A tryptophan sits in a helix on the surface of this target, a globin from Alphaproteobacteria. Around it lie phenylalanines, methionines and small alanines, with an arginine and a loop to one side. The binder is a 68-residue minibinder.

Target sequence: MTQAAARVVPFEAVGGAQGVRRIVDRFYDLMDSVPAYRELRALHADDLRPMRASLAGFLTGWLGGPRDWFDAHPGKCMMSAHAPIAIDAITAEQWIGAMSAAMRDVAVDQPIAEQMETAFQAMASAMIHH

Starting binder sequence: SSEEEMMEAFREAAKDPDGRFFFIMQLAFELAPQDSEEIKELIEEMFRNYDDPEALEDLFRRLLKALQ

Backbone model:
Amino acid sequence: MTQAAARVVPFEAVGGAQGVRRIVDRFYDLMDSVPAYRELRALHADDLRPMRASLAGFLTGWLGGPRDWFDAHPGKCMMSAHAPIAIDAITAEQWIGAMSAAMRDVAVDQPIAEQMETAFQAMASAMIHH
Amino acid sequence: SSEEEMMEAFREAAKDPDGRFFFIMQLAFELAPQDSEEIKELIEEMFRNYDDPEALEDLFRRLLKALQ
Repeated sequence: MTQAAARVVPFEAVGGAQGVRRIVDRFYDLMDSVPAYRELRALHADDLRPMRASLAGFLTGWLGGPRDWFDAHPGKCMMSAHAPIAIDAITAEQWIGAMSAAMRDVAVDQPIAEQMETAFQAMASAMIHH
Repeated sequence: SSEEEMMEAFREAAKDPDGRFFFIMQLAFELAPQDSEEIKELIEEMFRNYDDPEALEDLFRRLLKALQ
């Protein structure tokens, strides 16, 4: 309980920049290769490198790491995190499923992964029934 | 007061749409362990209104009261 009072920044808890990169790379590898995510994949350009950079920048800042991406790319964090989920329930479910699988595959600490998934679910729920 | 300090932080973060969205995502992450339907509904409503800073201010104030 005393460690909770000295709370570790979630960015550090997922392994910092390297941990975020592992999550993002696994997420897009799954989206690019697993047939269950084909509708979601179809929403993205052939070259996923810009999306990998965008999502990594978003996750880094969101988890309490450096905010360089947001400072340099006003408006783009909403596009990178928002657009695929806001399309419909099918692609939102695929997005959250692929993200949860990626976090599991790279062994993100379970409480942190659950908080991240809950946040993504709240955003998706709000956007789908818009 | 603590509430007023948090409202000031919100107003600073909420100056642009990216800041508003980011602030709501941080709330959703930090408050996930509360496992409260009221809090979940308020956060969802904040996402629906992220482009309306006056609505967000009202929703955030309601959220702070729900946490007391």

All structures and outcomes here come from computational prediction, and none has been tested experimentally.

That tryptophan is the target's Trp62, and the binder's second helix lays Phe22, Met25 and Phe29 against it. The binder's third helix brings Glu44, Phe47 and Arg48 to the target helix bearing Ala122 and Ala126. The edits fall between binder positions 18 and 50, and residues named outside that range are the target's. Each mutant is made from, and compared with, the best design so far, called the parent.

## Mutant 1: positions 18 and 30

D18E+E30R leaves predicted binding essentially unchanged. The binder's Asp18 hydrogen-bonds to the backbone of Gly75 in the target's loop and touches Cys77, while the longer Glu18 gives these up for Met78. Position 30 only grazes the target's Gln115 with either charge, which suggests it matters little. Neither edit is kept.

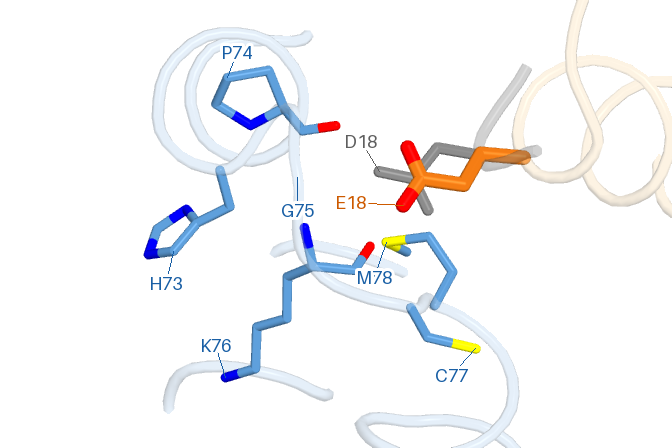
D18E beside target residues Gly75, Cys77 and Met78, with the old side chain gray, the new one orange and the target blue. These views use one predicted model apiece and draw its polar contacts as dashes; some don't hold up in repeat predictions, and the text doesn't count them.

## Mutant 2: positions 44 and 47

With E44I+F47L, the modelled interaction gets stronger. Glu44 met only the target's Ala122, whereas Ile44 also covers Ser125 and Ala126. Leu47 retains Phe47's contacts with Ala122, Met123 and Ala126 but loses Met127, and the binder's Arg48 gains a hydrogen bond to the Ser125 backbone. Alanines leave a flat, nonpolar surface that plausibly suits aliphatic side chains, though the credit belongs to the pair. This mutant becomes the parent.

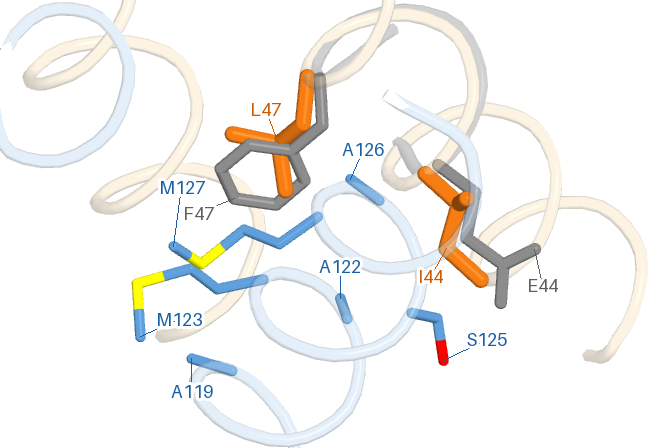
E44I and F47L with target residues Ala122, Met123, Ser125, Ala126 and Met127.

## Mutant 3: positions 18 and 28

D18Q+A28I is predicted to weaken binding sharply. Gln18 leaves the target's Gly75 and Cys77 to hydrogen-bond with the Phe70 backbone. Ile28 touches Ala119 just as Ala28 did, but the binder's residue 22 loses Trp62 and Met25 loses Ala119. The bulkier isoleucine may prop the helix away from the target, although the edit at 18 could also contribute.

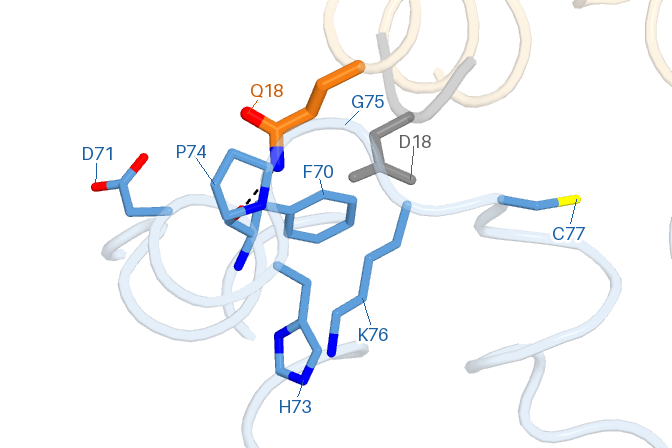
D18Q near the target's Phe70, Gly75 and Cys77.

## Mutant 4: positions 22 and 44

F22D+I44S is far less likely to bind, by the model. Phe22 rested against the target's Gly61, Trp62, Arg67 and Phe70. Asp22 forms a salt bridge with Arg67 and still touches Phe70, but leaves Gly61 and Trp62. Ser44 swaps much of isoleucine's nonpolar contact for hydrogen bonds to Ala122, Ser125 and Ala126. Polar groups must shed water to pair up, so these new bonds probably cannot repay the lost hydrophobic burial.

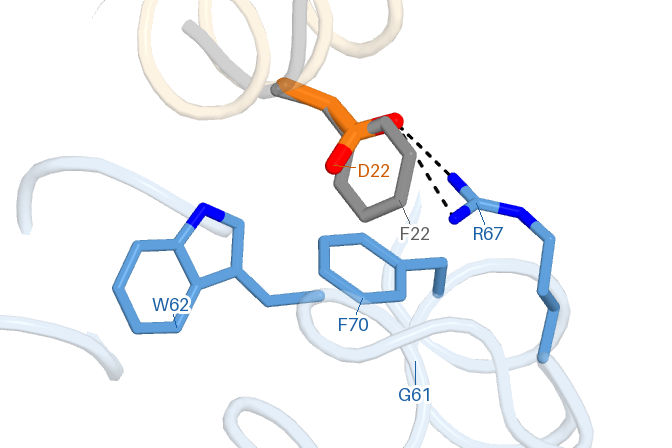
F22D among target residues Gly61, Trp62, Arg67 and Phe70.

## Mutant 5: positions 28 and 29

A28I+F29I greatly diminishes predicted binding, and the model cannot place the binder reliably. In the parent, Phe29 nestles among the target's Pro10, Trp62, Leu63, Ile112, Gln115 and Met116. A shorter, branched isoleucine may underfill that pocket. However, A28I also appeared in mutant 3, so the loss cannot be pinned on position 29.

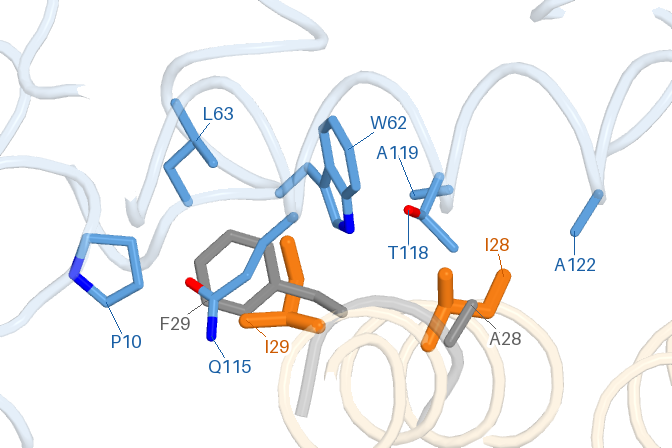
A28I and F29I with the target's Pro10, Trp62, Leu63, Gln115 and Ala119.

## Mutant 6: positions 28 and 47

The modelled interaction gets much weaker with A28Y+L47F, leaving no trustworthy arrangement to inspect. Phenylalanine at 47 was accommodated in the starting design, so suspicion falls mainly on Tyr28. The parent's Ala28 faces the target's Ala119, and two alanines in contact probably leave no room for a ring.

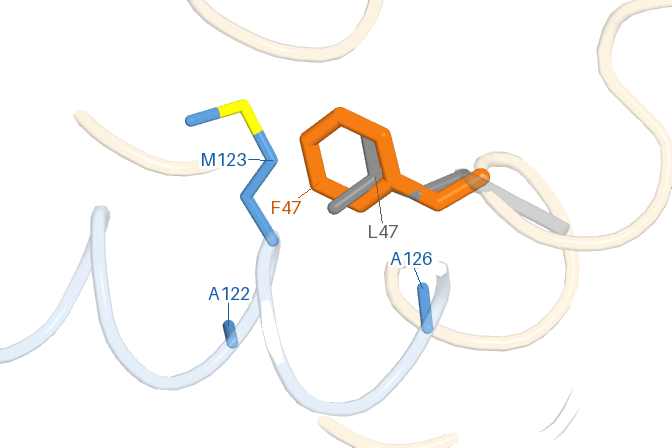
L47F beside target residues Ala122, Met123 and Ala126.

## Mutant 7: positions 18 and 48

D18K+R48F is predicted to weaken binding severely, and where the binder sits becomes uncertain. In the parent, Asp18 hydrogen-bonds to the target's Gly75 backbone, while Arg48 bonds to the Ser125 backbone and lies along Ala126 and His129. Lysine reverses the charge at 18, and a phenylalanine side chain cannot donate arginine's hydrogen bond. Either change could be responsible.

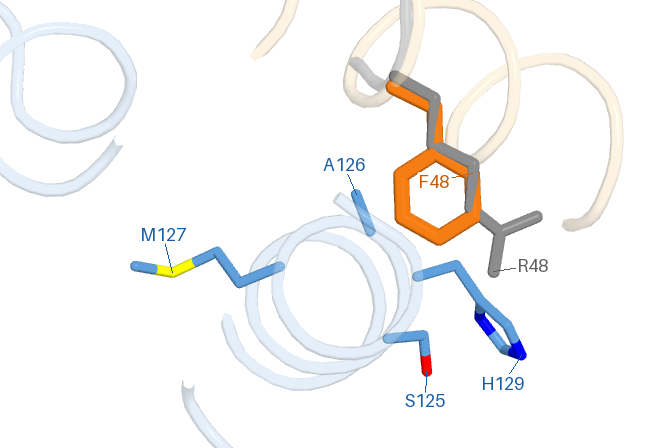
R48F, laid onto the parent's pose, near target residues Ser125, Ala126 and His129.

## Mutant 8: positions 22 and 25

For F22D+M25A, the model makes binding much less likely. Met25 reached the target's Phe58, Trp62, Ala119 and Met123, of which Ala25 retains only Met123. Asp22 touches Phe70 and Cys77, this time without a salt bridge. Both side chains thus withdraw from Trp62, presumably hollowing out the nonpolar center of the interface.

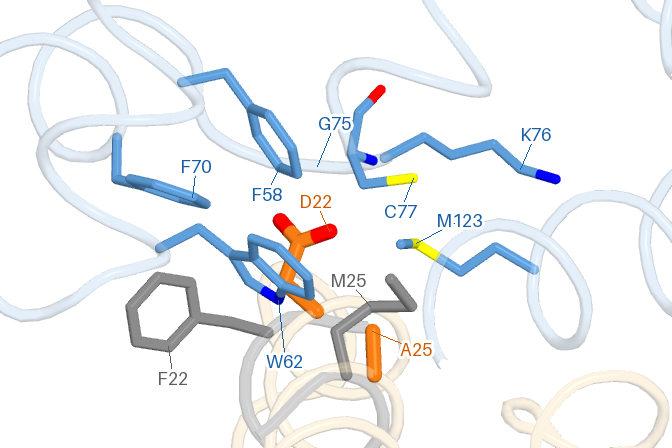
F22D and M25A with the target's Phe58, Trp62, Phe70, Cys77 and Met123.

## Mutant 9: positions 22 and 30

F22L+E30Q makes no appreciable difference to the modelled interaction. Leu22 loses the target's Gly61 but holds Trp62, Arg67 and Phe70, so position 22 seems to need nonpolar bulk more than an aromatic ring. Gln30, like the glutamate before it, just brushes Gln115. The parent stays as it is.

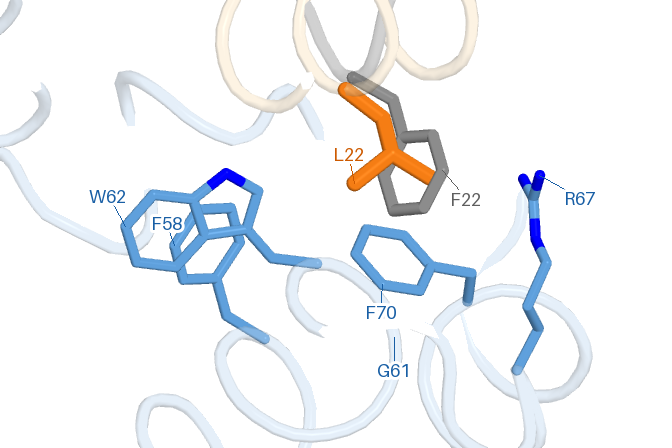
F22L among target residues Phe58, Gly61, Trp62, Arg67 and Phe70.

## Mutant 10: positions 44 and 47

I44M+L47F is predicted to diminish binding. Phe47 regains the target's Met127, but Met44 misses Ala126, and the binder's Arg48 loses its hydrogen bond to Ser125. Both new side chains are hydrophobic, so shape is the likelier issue: the compact isoleucine and leucine pair may let the helices settle together better.

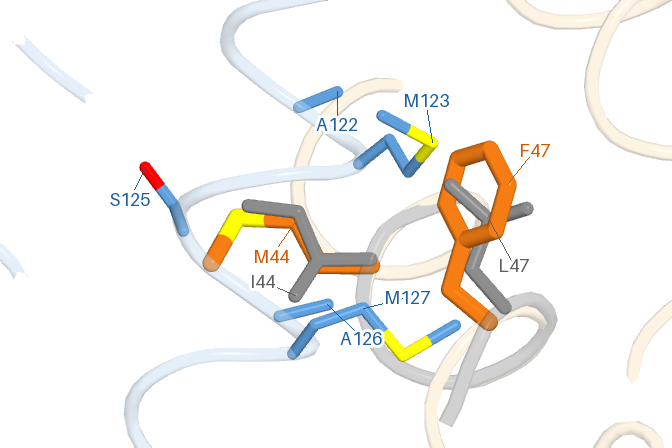
I44M and L47F facing the target's Ala122, Met123, Ser125, Ala126 and Met127.

## Mutant 11: positions 22 and 40

F22M+K40Q is predicted to boost binding. Met22 keeps the target's Gly61, Trp62 and Phe70 and trades Arg67 for Phe58, as a flexible nonpolar chain might when threading between rings. Lys40 had no lasting contact with the target, whereas Gln40 hydrogen-bonds to the backbone of Thr118. Either edit or both may supply the gain, and both pass into the new parent.

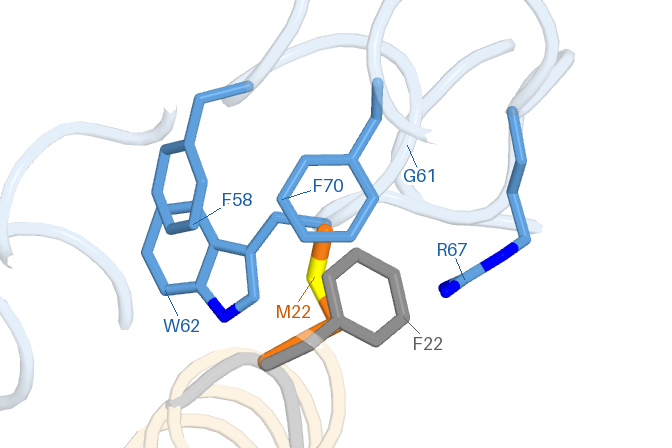
F22M with target residues Phe58, Gly61, Trp62, Arg67 and Phe70.

## Mutant 12: positions 21 and 32

Under F21A+A32F, the modelled interaction gets far weaker. Phe21 spanned the target's Phe58, Cys77, Met78, Met79 and Met123, but Ala21 reaches only Met79. Phe32 keeps Thr118 and exchanges Gln115 for Ala122, while the binder's Pro33 contact and Gln40 hydrogen bond disappear. The likely picture is a cavity at one end of the helix and crowding at the other.

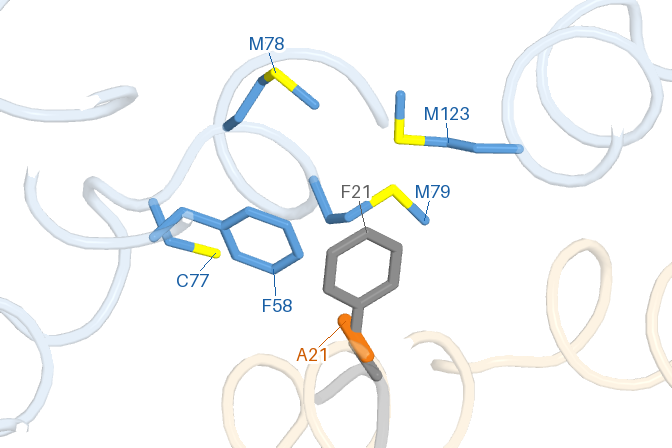
F21A beside the target's Phe58, Cys77, Met78, Met79 and Met123.

## Mutant 13: positions 32 and 50

A32S+Y50L is less likely to bind, by the model. Ala32 lay against the target's Gln115 and Thr118, but the more polar Ser32 finds no stable partner. In the binder's loop, Leu50 touches Met78 where Tyr50 touched Met79. Gln34 gains a hydrogen bond to Thr118 as Gln40 loses its own, so the contacts only partly explain the decline.

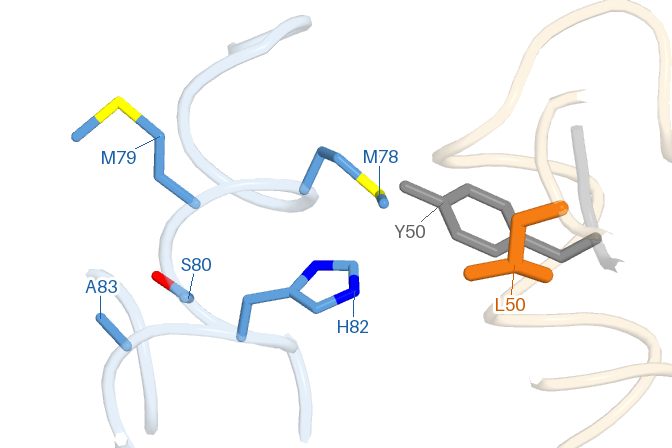
Y50L near target residues Met78, Met79 and Ala83.

## Mutant 14: positions 25 and 27

M25Q+L27E is predicted to diminish binding drastically, and the model finds no dependable placement for the binder. Glutamine is close to methionine in size, but would bring a polar amide into the pocket of the target's Phe58, Trp62 and Met123. Leu27 has no consistent target contact, so any harm from glutamate there may come through the binder's own fold.

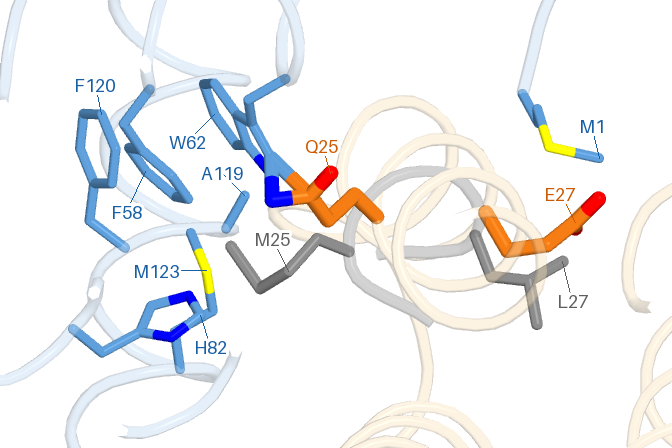
M25Q and L27E with the target's Phe58, Trp62, Ala119 and Met123.

## Mutant 15: positions 30 and 44

After E30D+I44V, predicted binding is about the same. Val44 covers the target's Ala122, Ser125 and Ala126 as isoleucine does, suggesting that a compact, branched, nonpolar side chain is enough here. Asp30 again only skims Gln115. These edits are not carried forward.

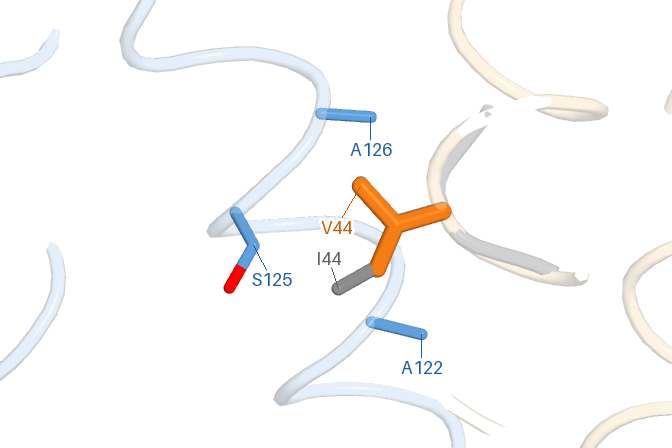
I44V facing target residues Ala122, Ser125 and Ala126.

## Mutant 16: positions 22 and 48

M22E+R48W makes the modelled interaction much weaker. Glu22 forms a salt bridge with the target's Arg67 and keeps Phe70, but abandons Phe58, Gly61 and Trp62. Trp48 moves to His129 and His130, giving up Ala126 and the hydrogen bond to Ser125. As in mutant 4, pairing with Arg67 seems a poor exchange for covering Trp62, though Trp48 may share the blame.

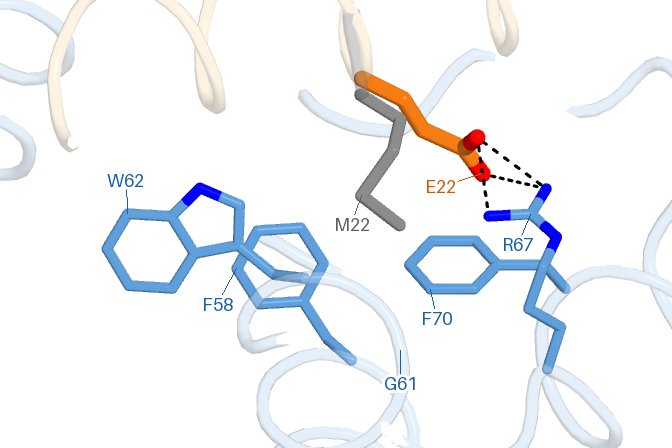
M22E among the target's Phe58, Gly61, Trp62, Arg67 and Phe70.

## Mutant 17: positions 28 and 44

A28G+I44K is predicted to weaken binding substantially. Without a methyl group, Gly28 scarcely reaches the target's Ala119, and glycine also tends to destabilize helices. Lys44 keeps only Ala122, bringing a charge to a largely nonpolar patch. The binder's Gln40 and Arg48 both lose their hydrogen bonds, hinting that the third helix sits less snugly.

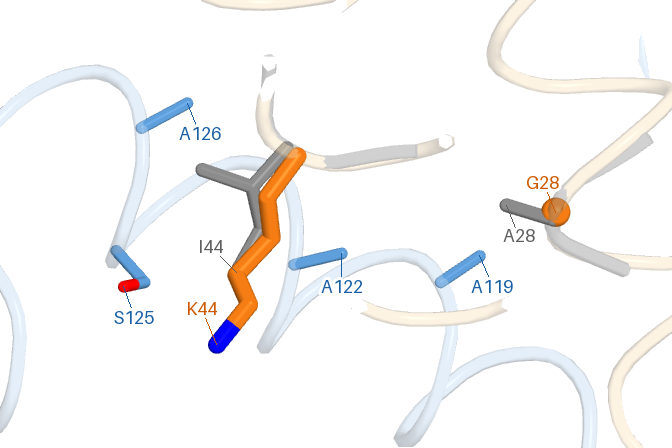
A28G and I44K with target residues Ala119, Ala122, Ser125 and Ala126.

## What this target wants

The best design overall is mutant 11, which carries F22M+K40Q+E44I+F47L relative to the start. It is far more likely to bind than the starting design, by the model, and its interface is predicted with confidence.

Final binder sequence: SSEEEMMEAFREAAKDPDGRFMFIMQLAFELAPQDSEEIQELIIEMLRNYDDPEALEDLFRRLLKALQ

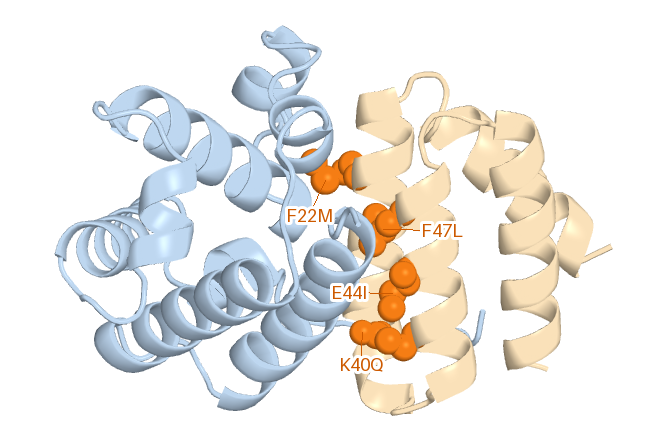
The whole final complex, with the target pale blue, the binder pale orange and side chains that differ from the start as orange spheres.

Every mutant paired two edits, so advice on single positions is inferred. The predictions favor a hydrophobic core of binder residues Phe21, Met22, Met25 and Phe29, covering the target's Phe58, Trp62 and Met123. Leucine or phenylalanine also appears workable at 22. Positions 28 and 32, which face the target's Ala119 and Thr118, do best as alanine.

Against the target's Ala122 and Ala126, the model prefers isoleucine or valine at 44 alongside leucine at 47. Around the rim, it favors Asp18, Gln40 and Arg48, all hydrogen-bonded to the target's backbone, with Tyr50 resting on Met79. Position 30 seems free to vary among polar residues.

The predictions argue against shrinking the core side chains, enlarging 28 or replacing it with glycine, and putting aromatics at 48. Above all, they disfavor polar or charged residues at 22, 25 and 44, even where those offer a new salt bridge or hydrogen bond.